Scientist: The surface our nanobody covers is a patch of strands and adjoining loops on a MaoC-like domain-containing protein from Pseudomonadota.

The target is: MDTRYLDDLQPGERFCTGGVTLTEAEIIDFAWRYDPQPFHLDTGAAEQSPYGGLIASGFQSLALCFRLFIQTGVLAQSSLGSPGIDELRWLAPVRPGDTLHCEVEVLETRPSSSKPDRGIARLRYAALNQRGETVMTFVIAHLLRRRMG

The starting nanobody is: QVQLQESGGGLVQAGGSLRLSCTTSGFDRYGLAMSWFRQAPGEEREFVGAIFWSSGGEDYADSVKGRFTISRDNAKNTFYLQMNSLKTEDTAVYYCAKAEIGYVSHRAEKYDYWGQGTQVTVSS

Numbering is sequential along each chain. How do they meet?

Colleague: Every structure and outcome here is computed, and none is measured. The binder's CDR3 lies along a target strand, with G102 and V104 forming backbone hydrogen bonds to target C16 and R14, and I101 and Y103 resting against target F15. CDR2 reaches target H101 and E103, while Y30 in CDR1 covers the target loop at G18 and G19.

Scientist: With that as the current lead, what do G31->N and S105->T do together?

Colleague: The pair is predicted to be neutral, so the lead is unchanged. Binder G31 grazes target C16, T17 and G18, whereas asparagine makes no lasting contact. Threonine keeps serine's hydroxyl, along with its hydrogen bond and packing against target E13.

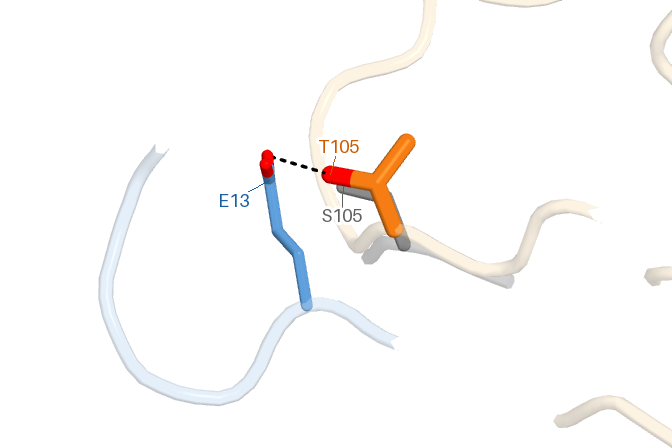
S105->T beside target E13, with the old side chain gray, the new one orange and the target blue. Only one of the repeated predictions is pictured each time, with dashes for its possible hydrogen bonds; the text goes by what most predictions agree on, which may be fewer bonds.

Scientist: What about S55->R in CDR2?

Colleague: That mutation is predicted to be deleterious and is dropped. Serine hydrogen-bonds to target E103. Arginine could in principle pair with that carboxylate, but the mutant cannot be placed reliably on the target. The long side chain may not fit where a short one does.

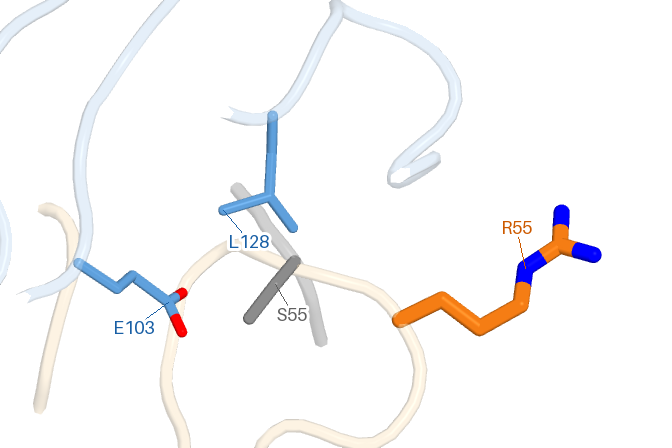
S55->R laid onto the earlier design's pose, near target E103 and L128.

Scientist: And I101->V with R107->K?

Colleague: This mutant is expected to be a weaker binder, so neither mutation stays. In the lead, I101 touches target F15, while R107 lies against target Q10 and forms a salt bridge with E13. Both replacements are shorter relatives of the originals, but their placement is uncertain and neither can be blamed alone.

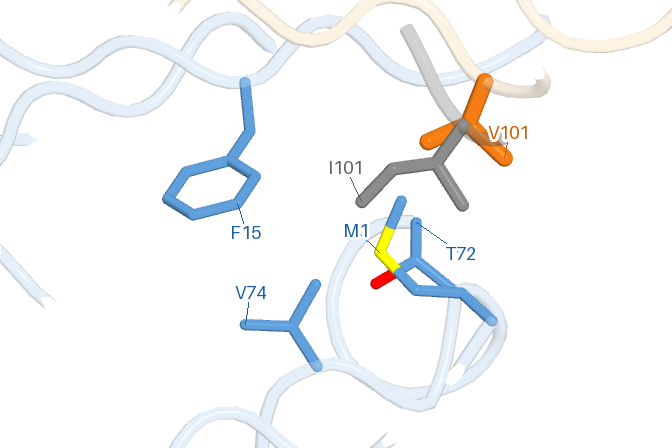
I101->V with target M1, F15, T72 and V74.

Scientist: How does F52->R fare?

Colleague: It is predicted to be damaging, and F52 remains. The binder's ring rests on target R14, C16 and E103, while the arginine mutant has no dependable binding arrangement. Losing a flat packing surface and putting positive charge near target R14 could both contribute.

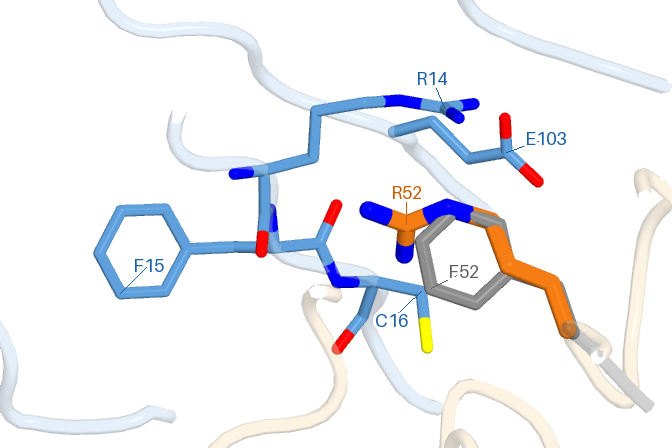
F52->R laid onto the earlier design's pose, with target R14, F15, C16 and E103.

Scientist: What happens with V104->I in CDR3?

Colleague: It is predicted to be beneficial, and this mutant becomes the current lead. The backbone hydrogen bond to target R14 persists. Elsewhere, binder G31 gains a backbone hydrogen bond with target T17, and binder F52 now reaches target F15. The extra carbon may subtly change how the loops sit.

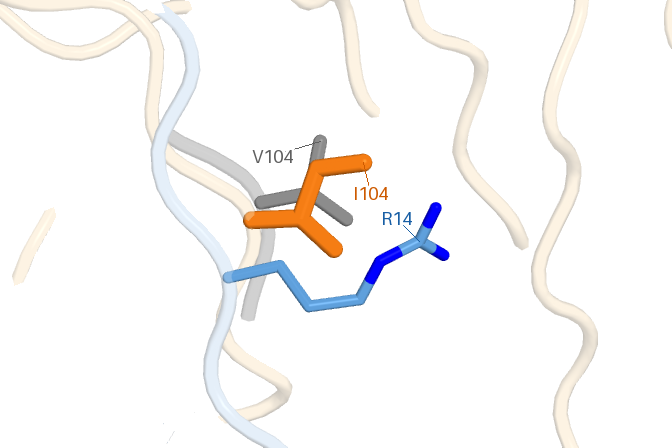
V104->I beside target R14.

Scientist: And I101->L on that background?

Colleague: A much weaker binder is expected, so isoleucine stays. It sits against target F15, whereas the leucine mutant cannot be positioned with confidence. The two are equal in size and similarly hydrophobic, which suggests that the location of the branch matters.

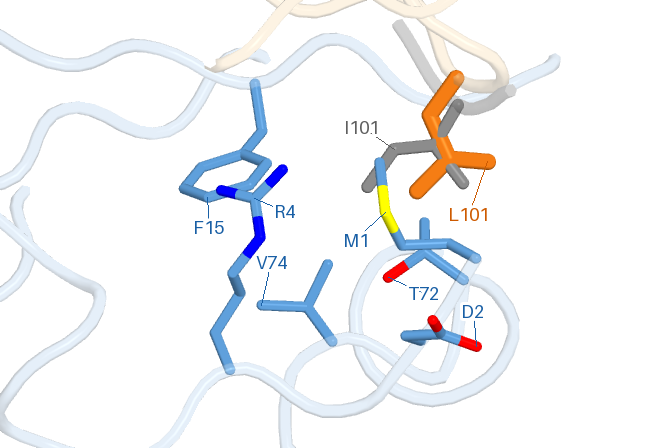
I101->L among target residues including F15, T72 and V74.

Scientist: What comes of G57->S together with E58->T?

Colleague: Together they are predicted to be strongly advantageous, and both join the current lead. Glycine has no stable contact, but S57 hydrogen-bonds to target R14. Binder position 58 only brushes that arginine, before and after. The new bond is a plausible explanation, though the mutations' separate contributions are unknown.

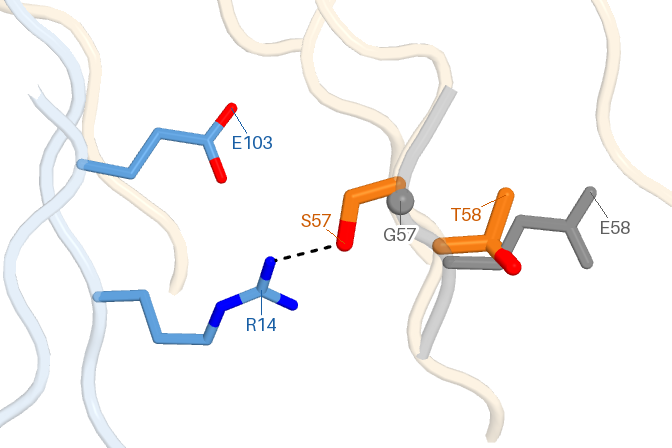
G57->S and E58->T with target R14 and E103.

Scientist: How about G31->F with R107->L?

Colleague: That combination is predicted to be highly deleterious and is set aside. Binder position 31 loses its backbone bond to target T17. R107 hydrogen-bonds to the target's D8 backbone and Q10 and pairs with E13, whereas nonpolar leucine merely skims Q10. Binder Y30 also loses target H101, and binder K110 switches its salt bridge from target D8 to E13. Either mutation could be responsible.

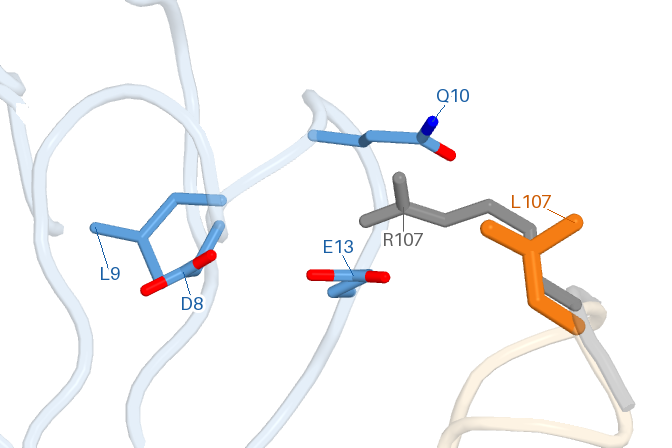
R107->L with target D8, L9, Q10 and E13.

Scientist: What does S105->E do?

Colleague: It is predicted to be severely damaging, so the lead keeps serine. Its hydroxyl bonds to target E13, as threonine's does, while the glutamate mutant has no trustworthy placement. A longer, negative side chain would probably crowd and repel that target carboxylate.

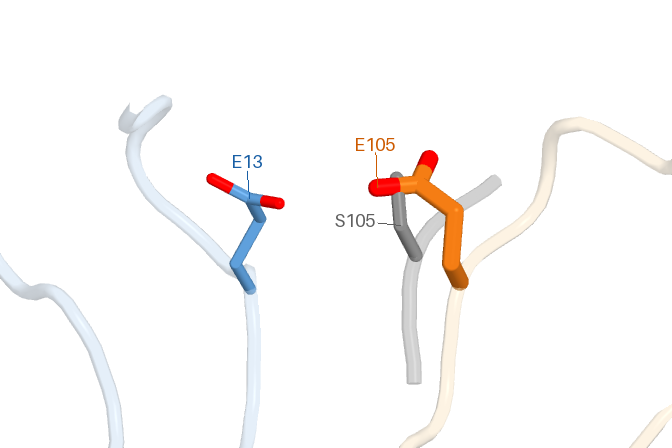
S105->E beside target E13.

Scientist: What is the effect of I101->N?

Colleague: The mutant is expected to be a far weaker binder and is not kept. In the current lead, isoleucine contacts target D2 and F15, but with asparagine the binding arrangement is uncertain. A polar amide probably suits that aromatic ring poorly. Taken with leucine, this suggests that both hydrophobicity and shape count here.

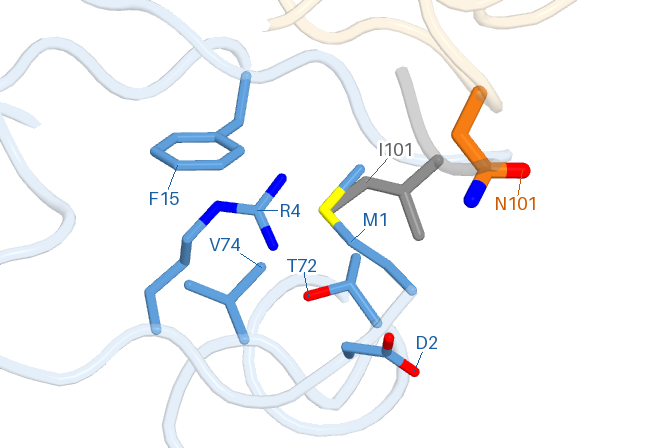
I101->N among target residues including D2, F15 and V74.

Scientist: And Y103->L in the binder's CDR3?

Colleague: This mutant is expected to be a stronger binder and takes over as the current lead. Leucine keeps the contact with target F15 but gives up tyrosine's hydrogen bond and packing with E13. Binder R107 loses its bonds to target E13 and the D8 backbone. Meanwhile, binder K110 moves its salt bridge from target D8 to E13 and gains a hydrogen bond to Q10. Hydrophobic contact appears sufficient at this position, though the mixed exchanges do not clearly explain the gain.

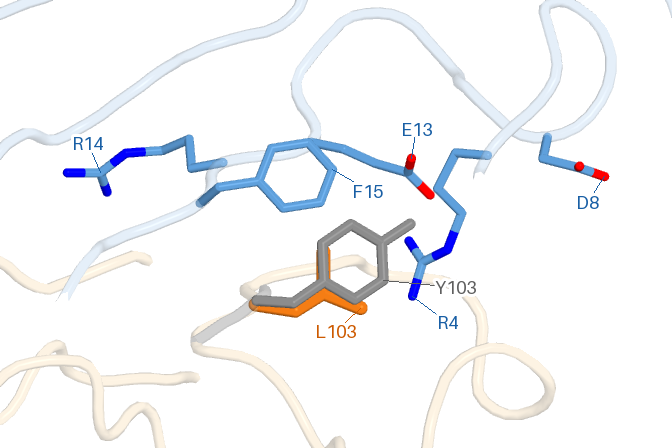
Y103->L with target residues including D8, E13 and F15.

Scientist: Back in CDR2, what about S55->G?

Colleague: It is predicted to be strongly deleterious, and serine stays. Glycine has no hydroxyl to offer target E103. Although binder T58 gains a backbone hydrogen bond to target R14, binder Y30 loses target G18 and G19, and binder G31 loses its bond to target T17. Alongside the arginine result, this points to a need for a short hydrogen-bonding side chain.

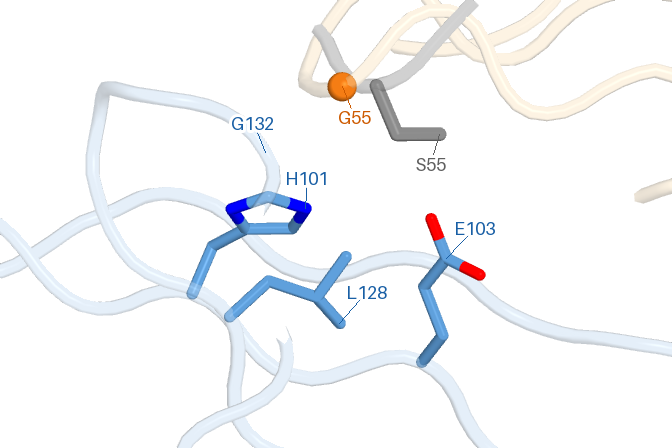
S55->G near target H101, E103, L128 and G132.

Scientist: How does G102->H turn out?

Colleague: Histidine is predicted to be highly damaging, so the lead retains glycine. The backbone bond to target C16 survives, the new side chain rests against that cysteine, and binder I101 reaches target V74. These contacts do not explain the decline. The loop may need glycine's small size or backbone freedom.

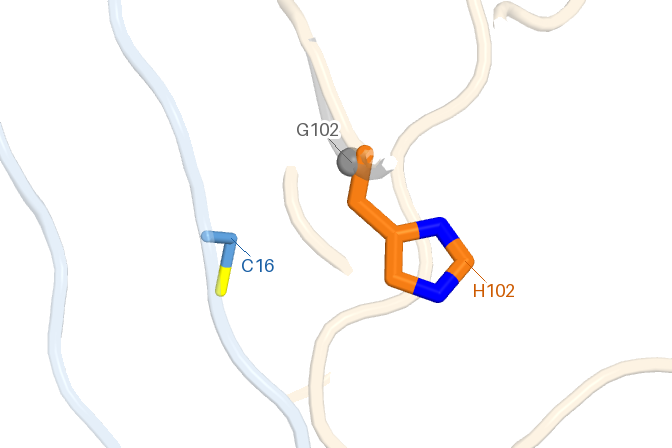
G102->H beside target C16.

Scientist: And E100->K?

Colleague: The charge reversal is predicted to be beneficial and enters the current lead. Neither residue touches the target consistently, so no direct contact accounts for it. Longer-range attraction to acidic target residues, such as D2, is one possibility.

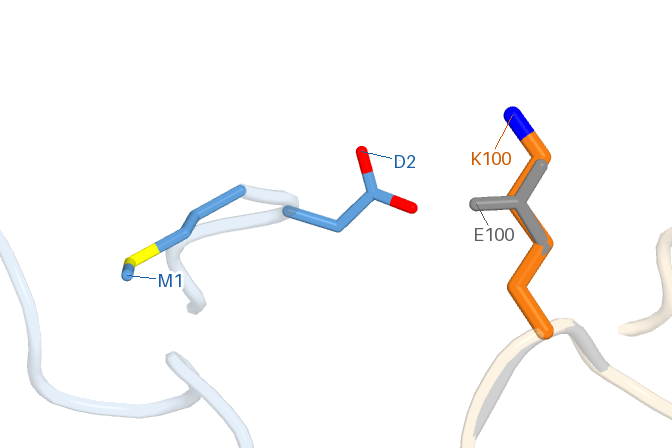
E100->K near target M1 and D2.

Scientist: What about F52->Y with S105->R?

Colleague: The pair is expected to give a much weaker binder, and both are dropped. Binder F52 nestles against target R14, F15, C16 and E103, and binder S105 bonds to target E13, but the mutant cannot be reliably positioned. Either tyrosine's added hydroxyl or arginine's bulk could disturb the fit.

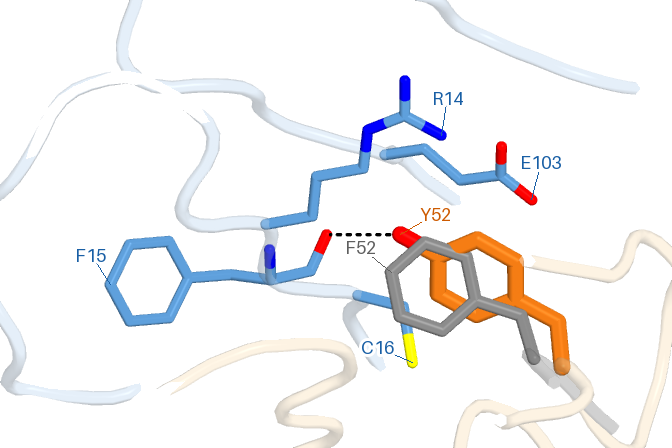
F52->Y with target R14, F15, C16 and E103.

Scientist: Which design ranks highest overall?

Colleague: The one carrying G57->S, E58->T, E100->K, Y103->L and V104->I. It is expected to be a much stronger binder than the start, and its interface is predicted with confidence.

Its sequence is: QVQLQESGGGLVQAGGSLRLSCTTSGFDRYGLAMSWFRQAPGEEREFVGAIFWSSGSTDYADSVKGRFTISRDNAKNTFYLQMNSLKTEDTAVYYCAKAKIGLISHRAEKYDYWGQGTQVTVSS

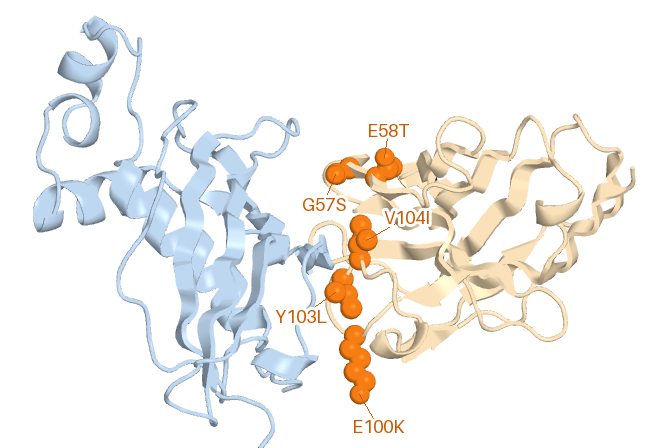
The whole final complex, with the target pale blue, the binder pale orange and side chains that differ from the start as orange spheres.

Scientist: So what does this target want from a binder?

Colleague: The predictions favor a CDR3 whose backbone pairs with target R14 and C16, with glycine at binder position 102 and isoleucine at 104. Target F15 is best served by hydrophobic I101 and L103, and target E13 by a small hydroxyl side chain at binder position 105. Binder R107 and K110 cover the polar patch around target Q10, and lysine is preferred to glutamate at binder position 100.

In CDR2, they favor phenylalanine at 52, serine at 55 for target E103, and the S57 and T58 pair beside target R14, while Y30 in CDR1 covers the adjoining target loop. They argue against leucine or asparagine at binder position 101, histidine at 102, glutamate at 105, arginine at 52, and either arginine or glycine at 55.